Target, glyoxalase from Arcicella: MNRETDIKNIRPILTFEIEAEGELEKFQNEVLRPILKLQHELLKQIFKTYCDKRKGTFYKLSDKDKLIYIDQAVRKDMKFKHYLEGIITGVFTLEEYQNFLKNEEELTKRMVNLLVQRLQSGV

Starting nanobody (VHH), numbered sequentially along the chain: QLQLVESGGGLVQAGGSMRLSCAASRNVVIALVGWHRQAPGKQRELVAKIDLGIPTYADSVKGRFTISRDNTKNTVYLQMNSLKVEDTAVYYCAALFVKDDRTYWGQGTQVTVSS

In silico complex, binder last:
């Protein structure tokens, strides 16, 4: 087993017709978005479990309030935020992790924003 | 199906202003929106995009064009000021739909800048 090759092979190939500009957008589109798509169904189940453990309050909310709930859960619940971040970073190659560290603060912000968008797309 | 509908195009004199709108046909999560243009005999080029709230502009339109997004209306705008004859083109909006990770294109709106 070669982890780097196997990790790349399981990730979807995405074609973006709106071109990336700069190093941050390139990493976002070539690494983060493919991994988010790969993990999409798992992320849905994780969020369902998160909500079920909290008495299912989420399911009773309006669509507008569901979007707010997701935003707060991902950004303000630090244990959940770090859990989700680990699910994404766990699928990096070692080279990708080294590249991520070069712009860690900005790429973490992008990762969190994309996680929010991905979960909100299910509402 | 998701459809993007552009509006606001037409004829304007050089130095004038015009505002283009791009609206999605349904209330969906859109990650990235771009405005492109294609002048006769030229390749389609990115004019402006907004991604995670951050706008980016082609050098040829910086300071004259402003992209903005109204999430409550699921609409993206391109405000075009100080228009030049060189801005004459068909303008297309394109958007990345998060749920299927695909880019959708509008049908285009003609902008004509006369001297």
């Amino acid at each position: 087993m070669n982890r780097e090759t196997d990790i790349k092979n399981i990730r979807p190939i995405l074609t973006f017709e709106i071109e990336a500009e700069g190093e941050l957008e390139k990493f976002q589109n070539e690494v983060l978005r493919p991994i988010l798509k790969l993990q999409h169904e798992l992320l849905k189940q994780i969020f369902k479990t998160y909500c079920d453990k909290r008495k299912g309050t989420f399911y009773k909310l309006s669509d507008k309030d569901k979007l707010i709930y997701i935003d707060q859960a991902v950004r303000k619940d630090m244990k959940f935020k770090h859990y989700l971040e680990g699910i994404i970073t766990g699928v990096f190659t070692l080279e990708e992790y080294q590249n991520f560290l070069k712009n860690e603060e900005e790429l973490t912000k992008r990762m969190v924003n994309l996680l929010v968008q991905r979960l909100q797309s299910g509402v | 199906q998701l459809q993007l509908v552009e509006s606001g195009g037409g004829l304007v004199q050089a130095g004038g202003s015009m505002r283009l709108s791009c609206a999605a046909s349904r209330n969906v999560v859109i990650a990235l929106v771009g405005w492109h243009r294609q002048a006769p005999g030229k390749q389609r080029e990115l004019v402006a995009k907004i991604d995670l709230g951050i706008p980016t502009y082609a050098d040829s339109v910086k300071g004259r064009f402003t992209i903005s997004r109204d999430n409550t209306k699921n609409t993206v705008y391109l405000q075009m000021n100080s228009l030049k004859v060189e801005d004459t083109a068909v303008y297309y909006c394109a958007a990345l739909f998060v749920k299927d990770d695909r880019t959708y294109w509008g049908q285009g709106t003609q902008v004509t800048v006369s001297s």

All structures and outcomes described here were computed predictions of the binding interface, not measurements.

## Candidate 1

The first candidate combined A31->Y + V33->L + V98->S. In CDR1, A31 grazed target R33 and Q117, and V33 grazed target I18. In CDR3, V98 packed against target Q117, R118 and S121. The candidate ranked far lower than the start, which remained the running best. Y31 pressed against target R33 and Q117, L33 made no consistent contact, and S98 kept only a backbone hydrogen bond to target R118. Crowding at 31 and lost packing at 98 were both plausible causes.

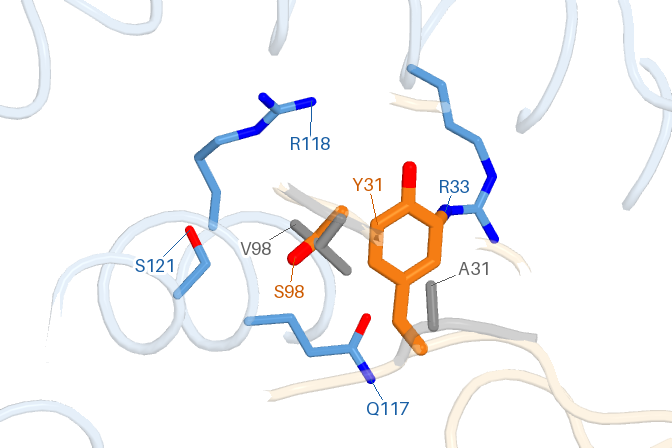
V98->S and A31->Y near target R33, Q117, R118 and S121, with old side chains gray, new ones orange and target residues blue. In every panel, a dashed line is a polar contact in that particular model; the text counts only contacts that most of the models share.

## Candidate 2

K99->R altered a CDR3 lysine that brushed target S121. The ranking was essentially unchanged, and lysine was retained. Arginine made the same marginal contact, consistent with a peripheral position that accepted either positive side chain.

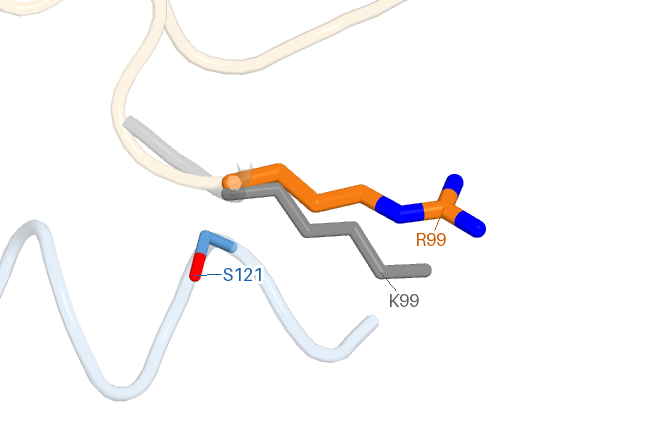
K99->R beside target S121.

## Candidate 3

K49->Y replaced a CDR2 lysine that lay against target I18, hydrogen-bonded to the target E19 backbone and formed a salt bridge with target E25. The substitution was computed to be strongly unfavorable. Tyrosine packed against target I18 and A20 but made neither polar interaction, suggesting that ring packing could not replace a positive charge beside this acidic stretch.

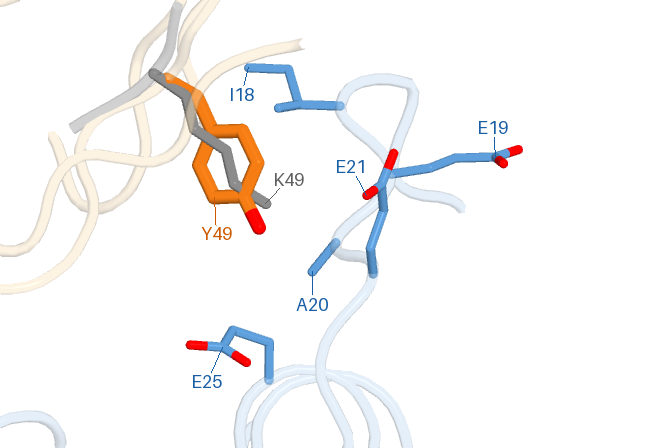
K49->Y with target I18, E19, A20 and E25.

## Candidate 4

T103->R changed a CDR3 threonine resting on target E17. This candidate scored below the running best. Arginine reached target F16 and hydrogen-bonded to the E17 backbone, but binder A94 lost contact with target I18, and binder W105 lost its packing and hydrogen bond with E17. The long side chain probably disturbed the fit of its neighbors against this target loop.

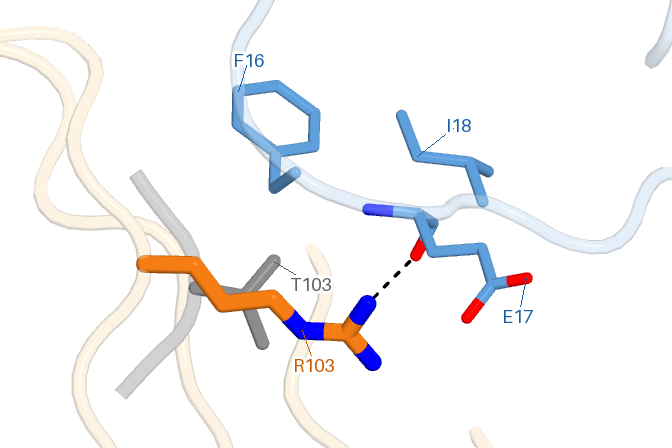
T103->R alongside target F16, E17 and I18.

## Candidate 5

L32->V shortened a CDR1 side chain in contact with target I18. The candidate ranked higher and became the running best. Valine kept that contact, and binder T103 now also packed against I18. A smaller hydrophobic residue may have let the target isoleucine settle more snugly against the nanobody.

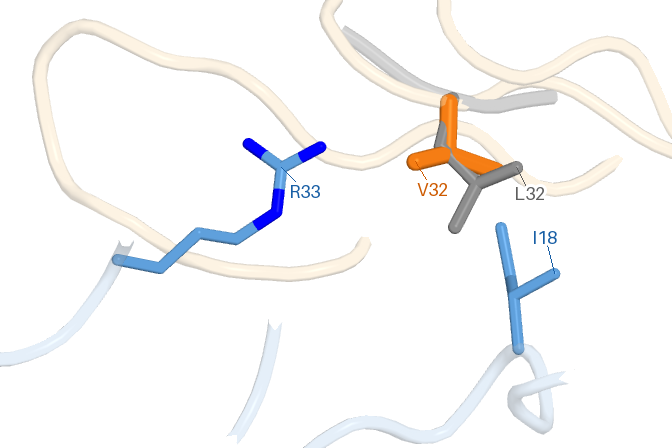
L32->V with target I18 and R33.

## Candidate 6

K99->E + T103->S changed the lysine bordering target S121 and the threonine touching target E17 and I18. By the model, the pair was less likely to bind than the running best. E99 remained marginal, while S103 touched E17 but no longer I18. Losing threonine's methyl group was a plausible cause, although the charge reversal was not tested separately.

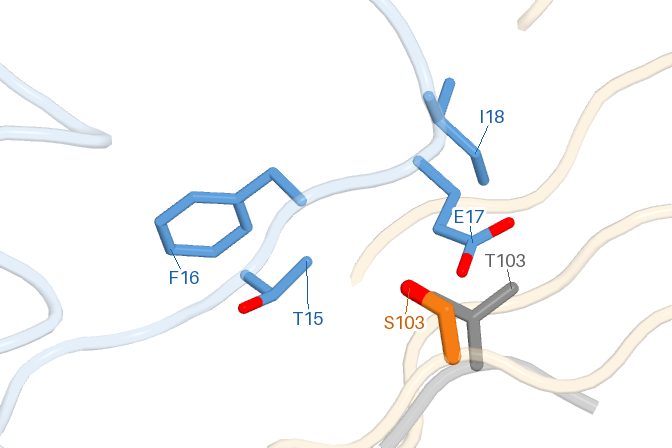
T103->S near target F16, E17 and I18.

## Candidate 7

D100->E lengthened a CDR3 aspartate that only skimmed target K37. The result was a far poorer predicted binder. No reliable pose emerged, and the faint original contact did not explain so large an effect from a substitution that preserved charge.

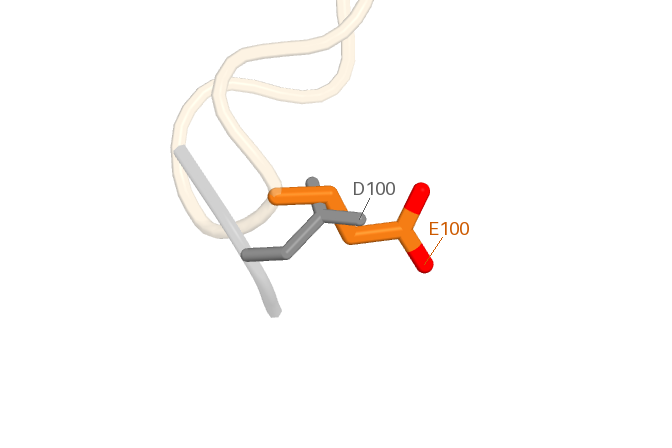
D100->E, with no target residue near enough to be drawn.

## Candidate 8

D101->G + T103->F replaced a CDR3 aspartate that formed salt bridges with target K37 and R118, along with the threonine against target E17 and I18. The candidate scored far below the running best. Its placement on the target was uncertain. Loss of the salt bridges, added loop flexibility from glycine or a bulky ring at 103 could each have contributed.

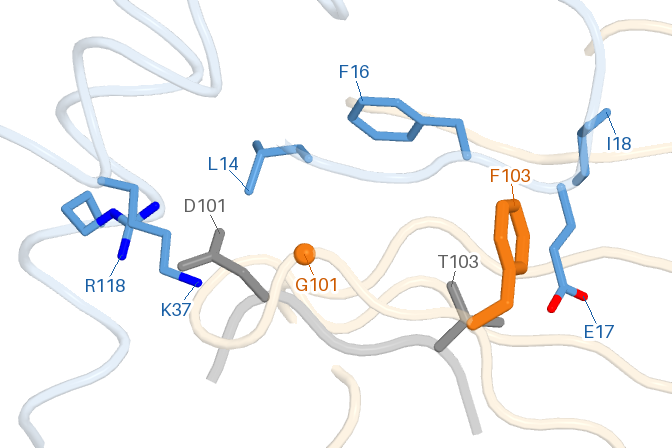
T103->F and D101->G with target E17, I18, K37 and R118.

## Candidate 9

A31->L enlarged the alanine lying lightly against target R33 and Q117. It ranked far lower than the running best. Leucine packed against both residues, but binder V29 lost its contact with Q117. As with the earlier tyrosine, closer contact accompanied a poorer result, suggesting that this site had little room for bulk.

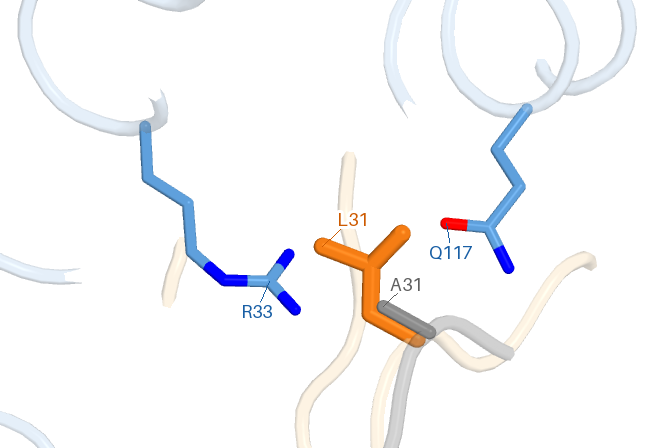
A31->L beside target R33 and Q117.

## Candidate 10

In I30->M + T56->H, the original CDR1 isoleucine grazed target Q117, and the CDR2 threonine rested on target E21. The combination was computed to be highly unfavorable. The complex could not be modelled with confidence, so the contacts offered no explanation and neither substitution could be singled out.

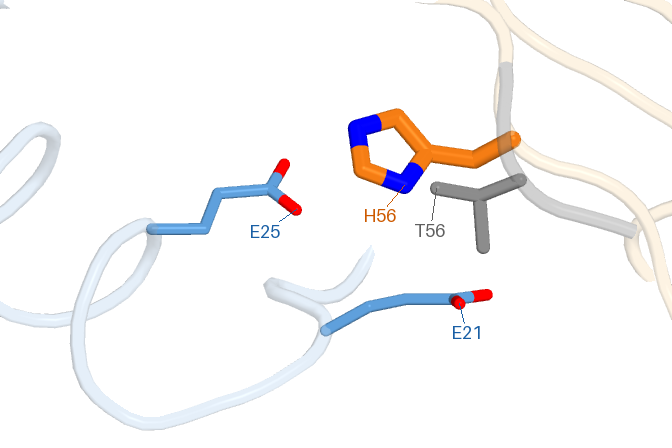
T56->H near target E21 and E25.

## Candidate 11

K49->Y was tested again, now alongside binder V32, with the lysine still engaging target I18, the E19 backbone and E25. The model rated this candidate much less likely to bind. This time there was no dependable pose, but the repeated outcome supported the inference that lysine's charge and hydrogen bond mattered.

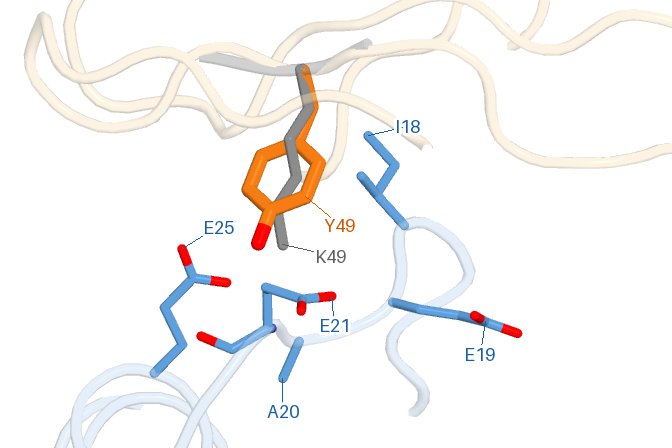
K49->Y laid onto the earlier design's pose, with target I18, E19, A20 and E25.

## Candidate 12

A95->V enlarged a CDR3 alanine at the fringe of target I18. It scored about level with the running best and was not carried forward. Valine's contact was equally faint, so its extra carbons apparently added little to the interface.

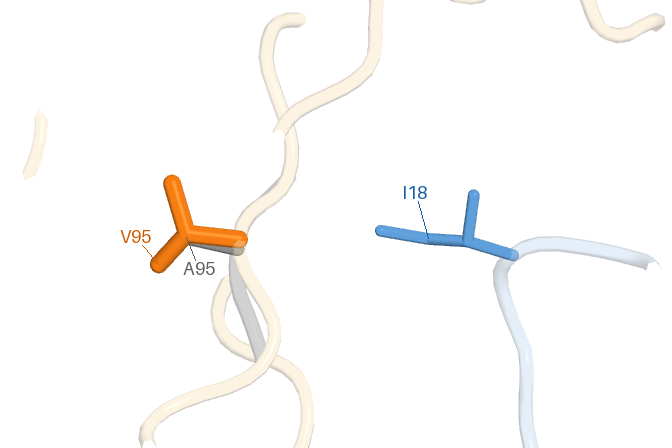
A95->V next to target I18.

## Candidate 13

L52->T replaced a CDR2 leucine lying along target helix residues R110, N113 and L114. The substitution was computed to be roughly neutral, and leucine stayed. Threonine kept the N113 contact and hydrogen-bonded to target Q28 and R33, while binder K49 and D51 gained packing with target E21 and E25, respectively. The new interactions may have offset the lost helix packing.

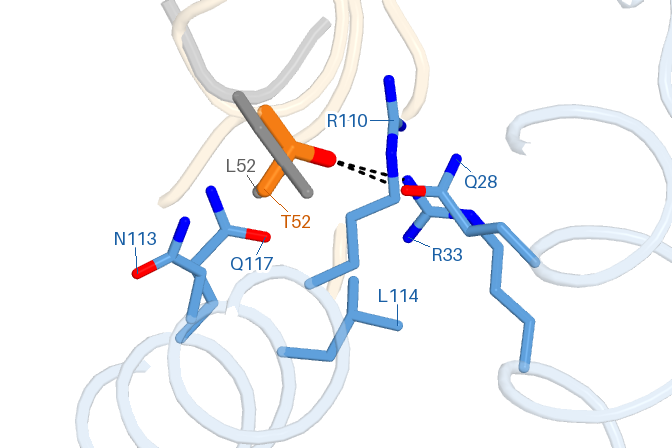
L52->T among target Q28, R33, R110, N113 and L114.

## Candidate 14

V29->T + V98->T + K99->E altered residues facing the same helix. V29 contacted target Q117, Q120 and S121, V98 contacted target Q117, R118 and S121, and K99 brushed S121. The candidate was a comparable predicted binder and was not adopted. T29 lost the Q120 contact, T98 hydrogen-bonded to Q117 while still packing against R118 and S121, and E99 had no stable contact. Binder D100 gained a backbone hydrogen bond to target K37. Threonine resembles valine in shape, which probably preserved enough of the fit.

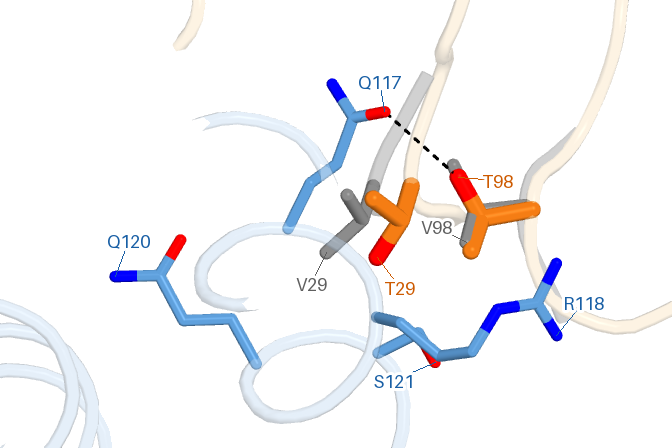
V98->T and V29->T with target Q117, R118, Q120 and S121.

## Candidate 15

T56->N exchanged the threonine on target E21 for another small polar residue. The ranking hardly moved, and the running best was kept. Asparagine also lay against E21, suggesting that this contact did not require threonine's branched shape.

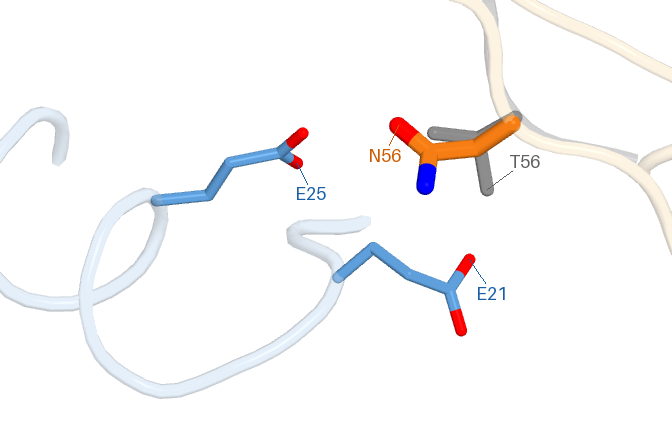
T56->N beside target E21 and E25.

## Candidate 16

A31->G + V33->I changed the alanine skimming target R33 and Q117 and the valine skimming target I18. The pair scored above the running best and replaced it. G31 still touched its neighbors only lightly, and I33 made no persistent target contact, so the contacts did not explain the gain. Extra room at 31 would fit the results with leucine and tyrosine, but isoleucine might instead have improved packing within the nanobody.

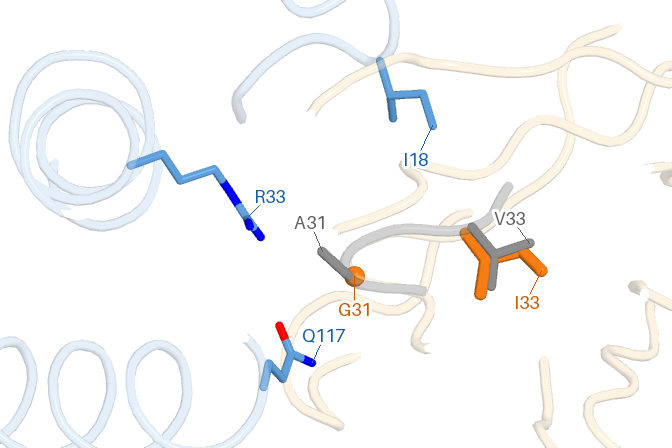
A31->G and V33->I with target I18, R33 and Q117.

## Candidate 17

D51->N + L96->I + F97->I spanned CDR2 and CDR3. D51 hydrogen-bonded to target Q28 and formed a salt bridge with target R33, but sat near the like charge of target E25. L96 packed against target F16 and R33, and F97 had no regular target contact. The candidate ranked higher, and its substitutions were kept.

N51 gave up the salt bridge but hydrogen-bonded to both E25 and Q28. I96 packed against target F16 and I18, while I97 remained out of steady contact. Binder T103 gained a hydrogen bond to the target E17 backbone, and binder K49 lost its packing with I18. Replacing repulsion from E25 with a hydrogen bond was a plausible benefit, though no substitution was tested alone.

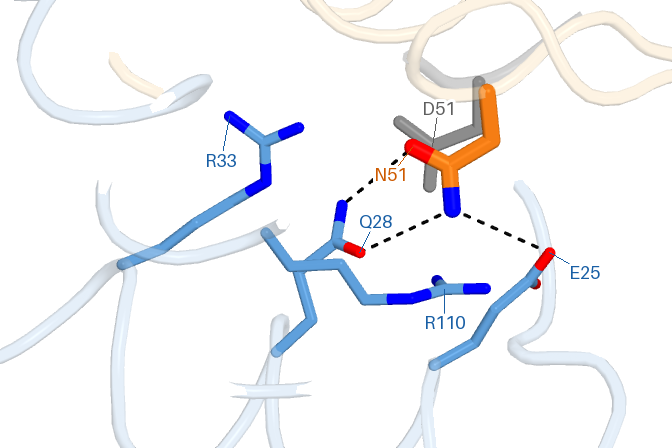
D51->N among target E25, Q28, R33 and R110.

## Overall best and target preferences

Candidate 17 was the best design overall, carrying A31->G + L32->V + V33->I + D51->N + L96->I + F97->I. It ranked far higher than the start, and its interface was predicted with confidence.

Final sequence: QLQLVESGGGLVQAGGSMRLSCAASRNVVIGVIGWHRQAPGKQRELVAKINLGIPTYADSVKGRFTISRDNTKNTVYLQMNSLKVEDTAVYYCAAIIVKDDRTYWGQGTQVTVSS

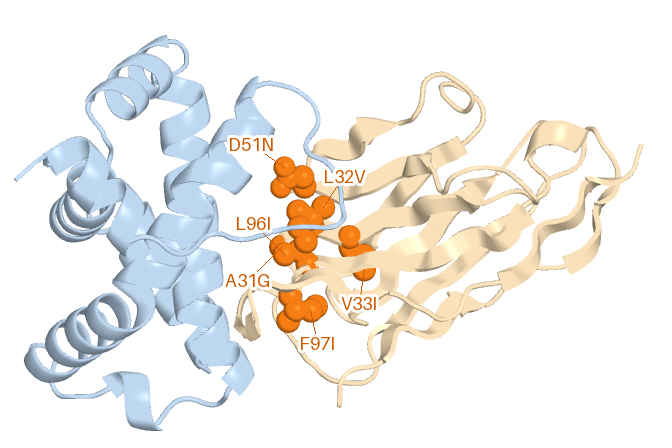
The whole final complex, with the target pale blue, the binder pale orange and side chains that differ from the start as orange spheres.

The predictions favored a close fit around the target's F16 to I18 loop. Binder V32, H36, A94, I96 and T103 surrounded I18, while T103 and framework W105 hydrogen-bonded to target E17. Compact, branched side chains suited this region, with valine preferred to leucine at 32 and threonine ranking above every variant at 103.

The favored designs also matched the target's charges, placing positive K49 at target E25 and negative D101 at target K37 and R118. In the best design, a neutral amide at 51 met target E25 and Q28. Binder V29, L52 and V98 covered the target helix from R110 to S121, and threonine was tolerated at these positions. Binder positions 56, 95 and 99 accepted conservative substitutions without gain.

The predictions argued against bulk at binder positions 31 and 103, tyrosine in place of K49, and glutamate in place of D100. Serine at 98, glycine at 101 and methionine at 30 with histidine at 56 also warranted caution, although they were tested only in combinations.